Designing a minibinder for a bacterial pterin-4-alpha-carbinolamine dehydratase

How can a small protein cover a greasy patch on a pair of helices while also satisfying the polar and charged groups around it? Burying nonpolar side chains is favorable, but a polar group stripped of water needs a new partner. This is the problem posed by our target, a putative bacterial pterin-4-alpha-carbinolamine dehydratase. All structures and effects on binding here are computed, and none has been checked by experiment.

Target sequence: MEEKLQQREIEEALGELPGWNYEGGYIRKEYITKNWKETVFLFNAIASLAEALWHHPDVELGYKRVLVKLQTHEVGGITKRDTELAKEIERLAGLILKR

Starting binder, 94 residues: GEEFLELELTKEELKNEEIQNKLEEVLRKIAKEAGEDIEEVEDVIELIREQKNSITIRELILILAAAALTAGTKFSEKSIEYLKEFRDFVKKYR

The two are predicted to dock like this:
């Protein structure tokens, strides 16, 4: 059973995750893309990663934006599964988004 | 297995002409296997050429699968075989 992280632990994890914040019971980041194709591409990559790790974010898509929100529903909070997936997403986004 | 997926191509290796050429050959085989209209796989080839950081085989597979989905096609078992051919090339090159 995954253990819910305390506030301090969440803040420590976010220190390693540029642009991620803790709000509304989620850790979250908004990725800006250059066009719709890049938005879809980034989303599909995140979706594939989430399925491979069997841990799934809430995602909101805009025309040139992907908002990723993570929590562990089973415990009603943030776990290491969330912060580890955020790290993987950040690395994957860094490969895809060349800004 | 896990060794395959965790093989990391360093940025030095990504700049190596022989490794680059083999990777592009493999990526073009994957693109051809998926069909002539896979513009997303061609975008991946360009993305890899411009890459300034390391990339693992697992990450490459995720990117290629995403490109296939974006193009409305599928990432096949044959594509995995091509990536294993690439893995074998890199191991012998090292």
């Amino acid at each position: 059973m995954e253990e819910k992280l305390q506030q301090r632990e969440i803040e420590e994890a976010l220190g390693e995750l540029p642009g991620w914040n803790y709000e509304g019971g989620y850790i979250r980041k908004e990725y800006i893309t250059k066009n719709w194709k890049e938005t879809v591409f980034l989303f599909n990559a995140i979706a594939s990663l989430a399925e491979a790790l069997w841990h799934h974010p809430d995602v909101e898509l805009g025309y040139k934006r992907v908002l990723v929100k993570l929590q562990t529903h089973e415990v009603g909070g943030i776990t290491k599964r969330d912060t580890e997936l955020a790290k993987e997403i950040e690395r994957l986004a860094g490969l895809i988004l060349k800004r | 297995g896990e060794e395959f997926l965790e093989l990391e191509l360093t940025k030095e290796e990504l700049k190596n002409e022989e490794i680059q050429n083999k990777l592009e050959e493999v990526l073009r085989k994957i693109a051809k296997e998926a069909g002539e209209d896979i513009e997303e796989v061609e975008d991946v080839i360009e993305l890899i050429r411009e890459q300034k950081n390391s990339i693992t085989i697992r990450e490459l597979i995720l990117i290629l699968a995403a490109a296939a989905l974006t193009a409305g096609t599928k990432f096949s078992e044959k594509s995995i075989e091509y990536l294993k051919e690439f893995r074998d090339f890199v191991k012998k090159y090292r």

The binder uses its fourth and fifth helices and the loop between them to cover the target's Phe41, Leu49, Leu92, Leu95 and Ile96. Nearby lie the target's polar Asn44 and Ser48 and its charged Lys37, Glu88, Arg91 and Lys98. Each mutant is compared with the parent sequence, meaning the best design so far.

1. We begin with aspartate in place of Glu40, isoleucine in place of Val44 and valine in place of Ala66. In the binder's fourth helix, Glu40 pairs with target Lys37 and Val44 has no stable partner; in the fifth, Ala66 rests against target Phe41, Asn44 and Ala45. The mutant ranks far worse. No reliable complex emerges, perhaps because valine crowds the alanine's site, although the three changes cannot be separated.

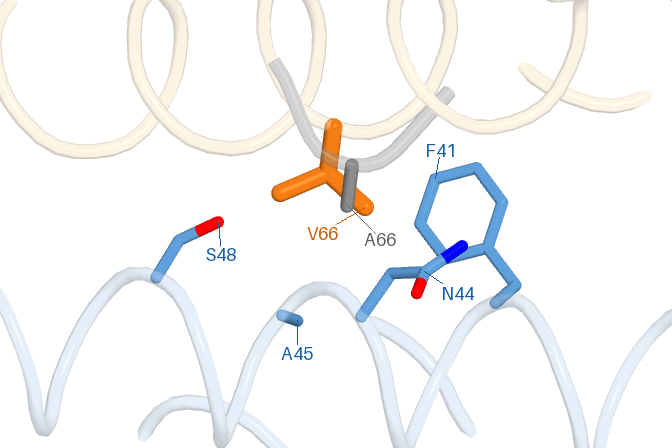
Valine in place of Ala66 near target Phe41, Asn44 and Ala45, with the old side chain gray, the new one orange and target residues blue. Only one of the repeated predictions is pictured each time, with dashes for its possible hydrogen bonds; only those that persist from model to model count as bonds in the text.

2. Methionine goes in place of Ile55, alanine in place of Arg58 and glutamine in place of Leu62. Loop residue Ile55 touches target Leu95, while along the fifth helix Arg58 pairs with target Glu88 and Leu62 covers target Ser48 and Leu49. The combination is expected to hurt. Its binding geometry is uncertain, but removing a salt bridge while making a nonpolar contact polar is plausibly costly.

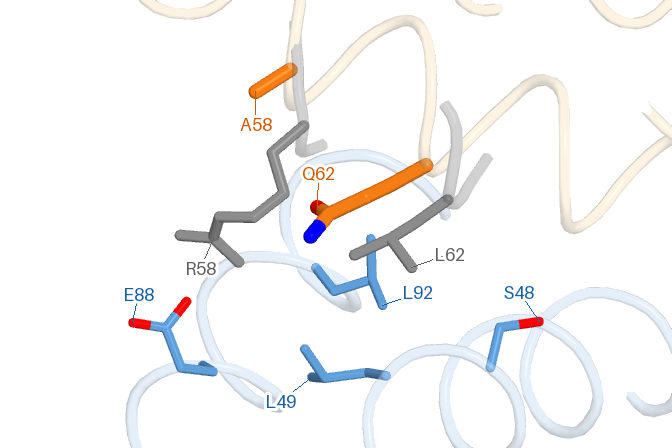
Glutamine in place of Leu62 and alanine in place of Arg58, with target Ser48, Leu49, Glu88 and Leu92.

3. Isoleucine in place of Ala66 is a single change, facing target Phe41, Asn44 and Ala45. It is predicted to be very harmful, and the binder cannot be placed reliably. The likely explanation is that the helices approach closely enough for a methyl group to fit, but not a branched side chain.

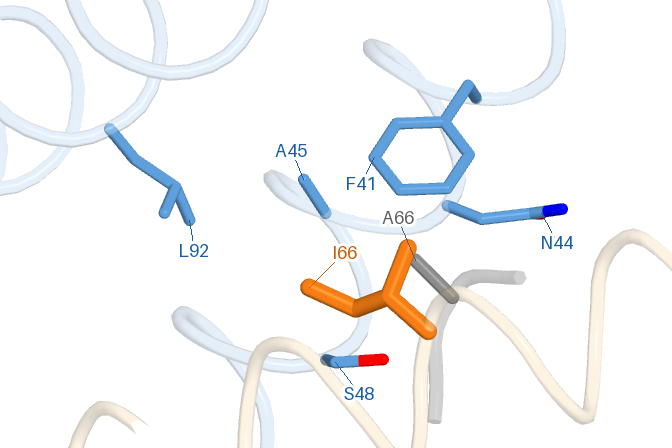
Isoleucine in place of Ala66, with target Phe41, Asn44 and Ala45.

4. Now consider serine in place of Gly1 and glutamine in place of Asn53, two loop residues without lasting target contacts. This mutant ranks better and becomes the parent sequence. Gln53 hydrogen-bonds to the backbone of target Arg91 and lies against target Leu95, while Ser1 stays unengaged. Glutamine's extra methylene probably supplies the necessary reach.

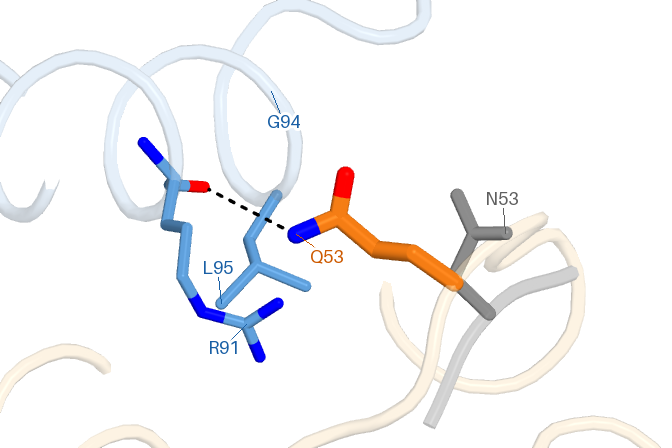
Glutamine in place of Asn53, with target Arg91, Gly94 and Leu95.

5. This mutant has asparagine in place of Glu50, aspartate in place of Glu59 and tyrosine in place of Ala67. Glu50 grazes target Lys98. In the fifth helix, Ala67 meets target Phe41, and Glu59 pairs with target Arg91, touches target Leu95 and sits near the like-charged target Glu88. The set ranks worse. Asn50 disengages; Asp59 and Tyr67 keep the favorable contacts, but Ile55 leaves target Leu95 and Ile63 leaves target Phe41. The bulky tyrosine may be disturbing the surrounding packing.

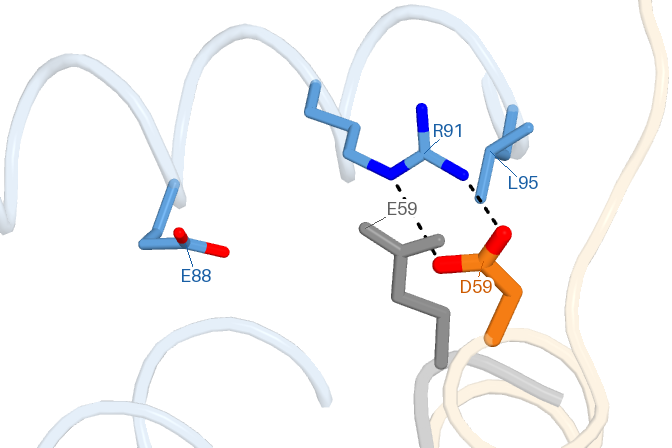
Aspartate in place of Glu59, with target Glu88, Arg91 and Leu95.

6. Lysine goes in place of Ala65, a fifth-helix residue with no consistent target contact. The change is predicted to be helpful and is kept. Lys65 only brushes target Ser48, and Thr70 loses its contact with target Val40, so the contacts do not explain the gain.

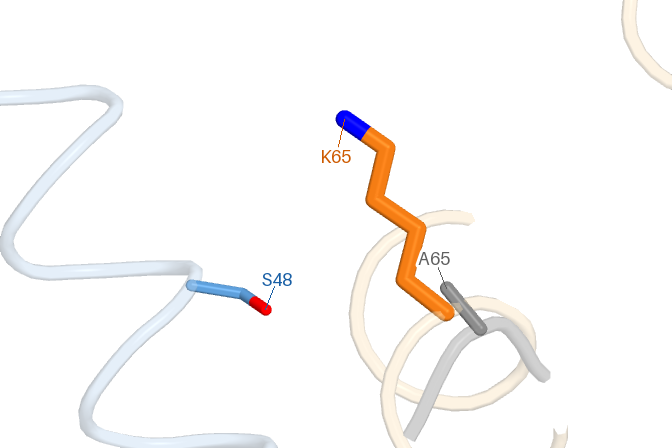
Lysine in place of Ala65, with target Ser48.

7. Next come glycine in place of Glu8 and asparagine in place of both Gln51 and Gln53. Glu8 has no target partner, whereas both loop glutamines touch target Leu95, and Gln51 hydrogen-bonds to its backbone. The changes are expected to hurt. Asn51 keeps the packing without the hydrogen bond, and Asn53 loses contact. Shorter side chains probably cost the loop more than Leu62 gains by newly reaching target Leu92.

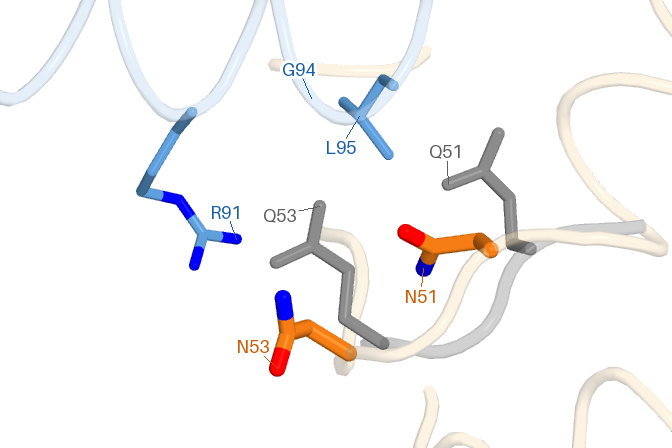
Asparagine in place of Gln51 and Gln53, with target Arg91, Gly94 and Leu95.

8. Take glycine in place of Val41, valine in place of Gln51 and methionine in place of Ile57. Of these binder residues, only Gln51 engages the target, at Leu95. The mutant ranks better, and all three changes carry forward. Val51 lies on target Leu95 without the hydrogen bond, Gln53 regains its bond to target Arg91, and Leu62 reaches target Leu92, though Leu47 leaves target Ile96. A compact nonpolar neighbor may suit target Leu95, but valine's share of the gain is unknown.

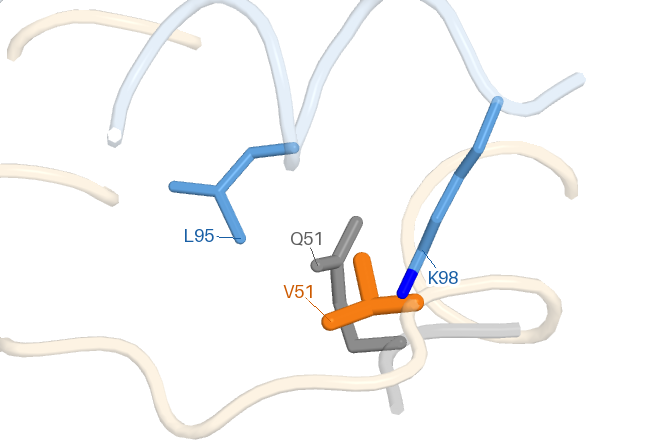
Valine in place of Gln51, with target Leu95 and Lys98.

9. Tyrosine goes in place of Lys52, isoleucine in place of Gln53 and glutamine in place of Leu69. Lys52 is unengaged, Gln53 bonds to target Arg91 and touches target Gly94 and Leu95, and Leu69 leans on target Asn44. This set is predicted to be very harmful. There is no trustworthy complex to inspect, but isoleucine cannot make glutamine's side-chain hydrogen bond, which may contribute.

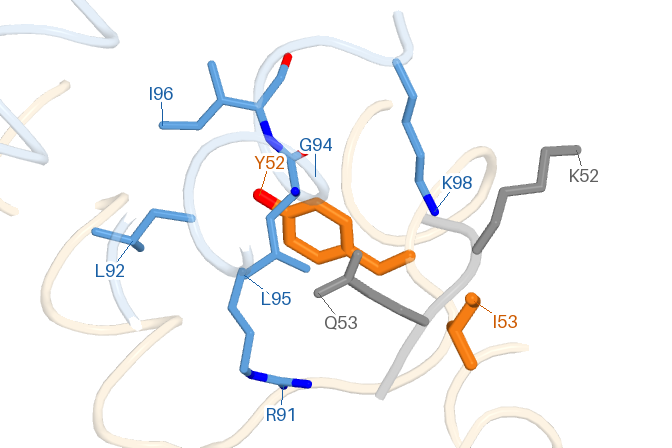
Isoleucine in place of Gln53 and tyrosine in place of Lys52, laid onto the parent's pose near target Arg91, Gly94, Leu95 and Lys98.

10. Here aspartate stands in place of both Glu40 and Glu59, which pair with target Lys37 and Arg91, respectively. The changes are predicted to be harmless but bring no gain, so the parent sequence stays. Both salt bridges survive, and position 59 is no longer close to target Glu88. That relief may be offset as Gln53 loses its hydrogen bond and Leu62 leaves target Leu92.

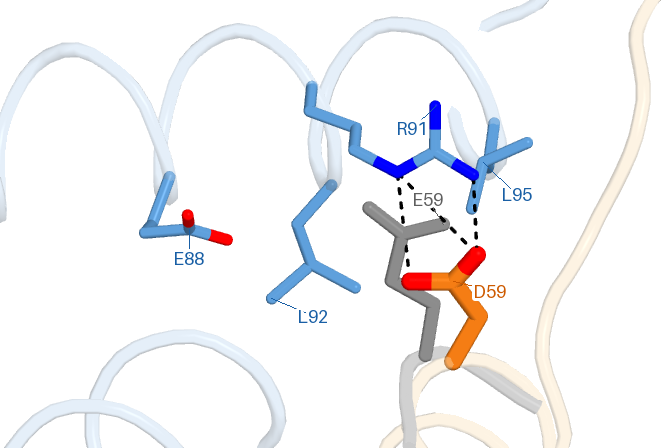
Aspartate in place of Glu59, with target Glu88, Arg91, Leu92 and Leu95.

11. Isoleucine goes in place of Leu47, which now touches target Phe41 from the fourth helix, and asparagine in place of Val51, which touches target Leu95. The mutant ranks about the same and is not kept. Both contacts persist, although Glu40 and Thr70 let go of target Lys37. These two sites seem to tolerate replacements of similar size, even a polar one at 51.

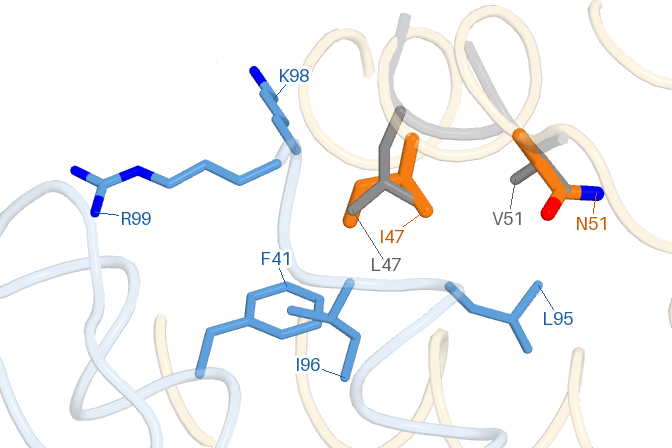
Isoleucine in place of Leu47 and asparagine in place of Val51, with target Phe41, Leu95 and Ile96.

12. Tyrosine now appears in place of Glu8, Lys52 and Ala67, of which only Ala67 contacts the target, at Phe41. The result ranks far worse. Tyr52 hydrogen-bonds to target Lys98, Tyr67 meets target Phe41, and Leu47, Leu62 and Ile63 gain packing, but Glu59 leaves target Leu95 and Thr70 leaves target Lys37. As in mutant 5, a ring at 67 may shift the helix; added contacts need not mean a better fit.

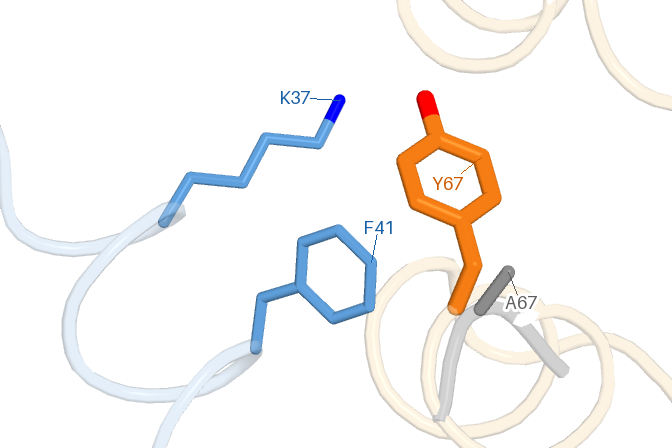
Tyrosine in place of Ala67, with target Lys37 and Phe41.

13. Consider phenylalanine in place of Ile55 and leucine in place of Glu59. Both old residues touch target Leu95, and Glu59 also pairs with target Arg91. The pair is expected to hurt greatly. Leu59 lies against both target residues but cannot form a salt bridge, Phe55 merely skims target Arg91, and Gln53 loses its hydrogen bond and its hold on target Leu95. Lost charge pairing and a displaced loop are both plausible causes.

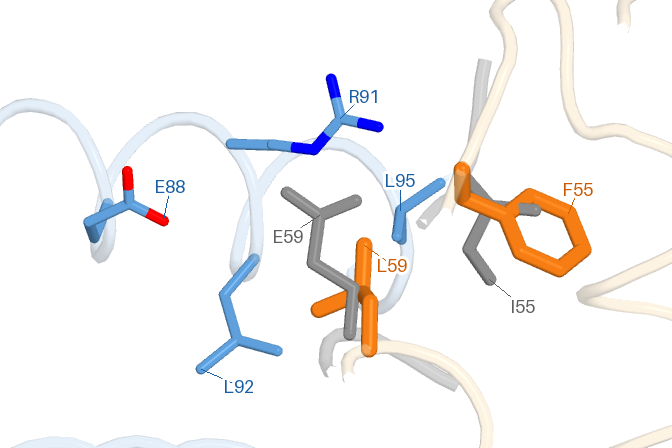
Leucine in place of Glu59 and phenylalanine in place of Ile55, with target Glu88, Arg91 and Leu95.

14. Aspartate in place of Glu59, the partner of target Arg91, is combined with glutamate in place of Ala66, which faces target Phe41, Asn44 and Ala45. The mutant ranks far worse and yields no dependable complex. Since Asp59 is tolerated in mutant 10, suspicion falls on forcing a larger, charged side chain into the alanine's site.

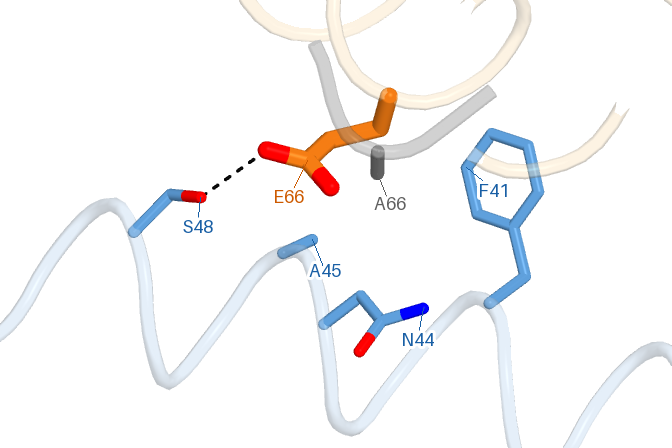
Glutamate in place of Ala66, with target Phe41, Asn44 and Ala45.

15. Tyrosine goes in place of both Glu40 and Val51, and leucine in place of Gln53. The old residues engage target Lys37, Leu95 and the Arg91 backbone, respectively. The combination is predicted to be very harmful. Tyr51 still touches target Leu95, but Tyr40 has no partner and Leu53 hardly reaches target Arg91. As in mutant 9, losing the amide at 53 is a possible cause, though it is not isolated.

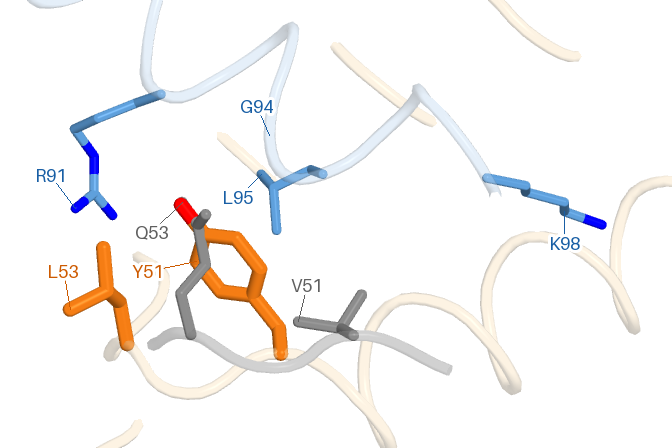
Leucine in place of Gln53 and tyrosine in place of Val51, with target Arg91, Gly94 and Leu95.

16. Tyrosine in place of Thr70 alters a fifth-helix residue that touches target Lys37 and hydrogen-bonds to target Asn44. This change is expected to hurt. The ring lies against target Lys37 and Val40, but the hydrogen bond disappears, as does the salt bridge from binder Glu40. Tyrosine presumably carries its hydroxyl too far out to do threonine's job.

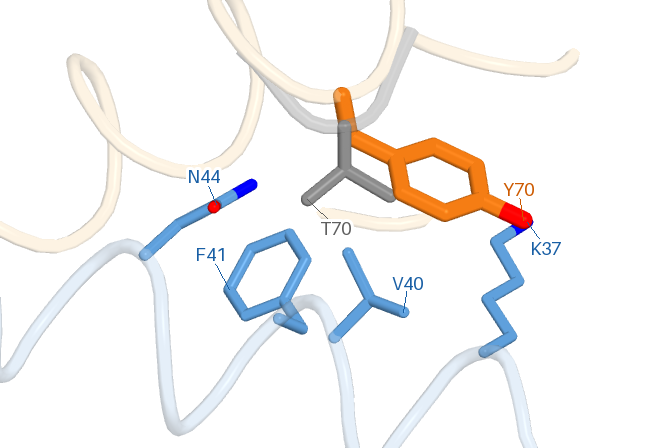
Tyrosine in place of Thr70, with target Lys37, Val40 and Asn44.

17. Lysine goes in place of Glu2, serine in place of Ala67 and leucine in place of Tyr82. Ala67 touches target Phe41; the others, in the first and sixth helices, make no regular contact. The mutant ranks better and is kept. Ser67 appears small enough to preserve the packing, and Lys2 and Leu82 remain unengaged, leaving the gain unexplained by contacts.

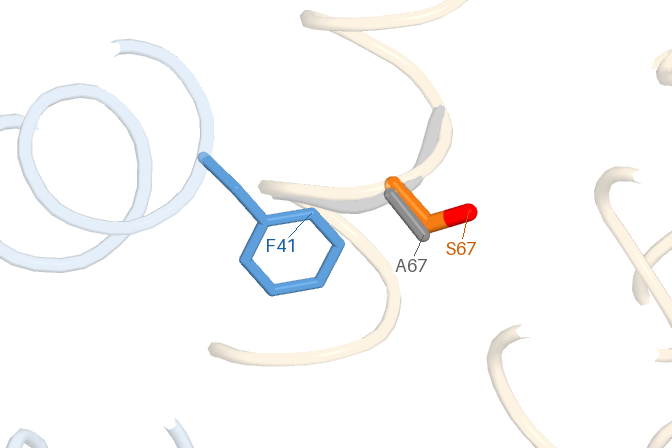
Serine in place of Ala67, with target Phe41.

Mutant 17 is the best design overall. It ranks far better than the start, and its interface is predicted with confidence. It carries Ser1, Lys2, Gly41, Val51, Gln53, Met57, Lys65, Ser67 and Leu82.

Final sequence: SKEFLELELTKEELKNEEIQNKLEEVLRKIAKEAGEDIEEGEDVIELIREVKQSITMRELILILKASALTAGTKFSEKSIELLKEFRDFVKKYR

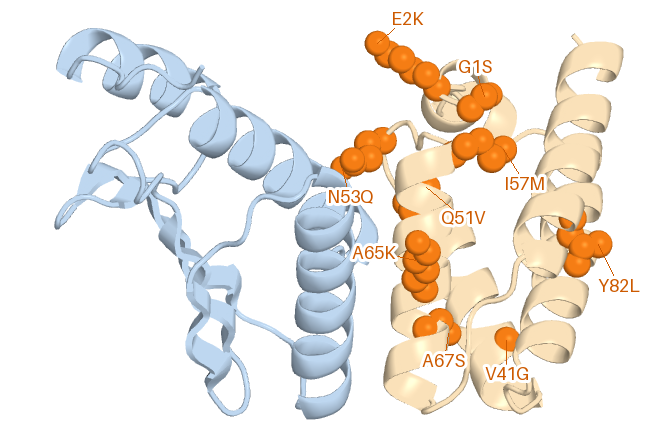
The final complex, with the target pale blue, the binder pale orange and side chains that differ from the start as orange spheres.

What does this target want? The predictions favor a nonpolar center, with binder Leu47 and Ile63 on target Phe41, Leu62 on target Leu49 and Leu92, and Val51 and Ile55 on target Leu95. They favor small residues where the fifth helix passes target Phe41: alanine at 66, and alanine or serine at 67.

Around this center, they favor polar groups of suitable reach: glutamine at 53 for the backbone of target Arg91, an acid at 59 for that arginine's charge, and threonine at 70 for target Asn44. In the final model, binder Asp43 and Glu50 also pair with target Lys37 and Arg99.

The most direct predicted warnings are against enlarging Ala66 and against tyrosine at 70. Tyrosine at 67, nonpolar residues at 53 and loss of the acid at 59 are also disfavored, although each appears only alongside other changes.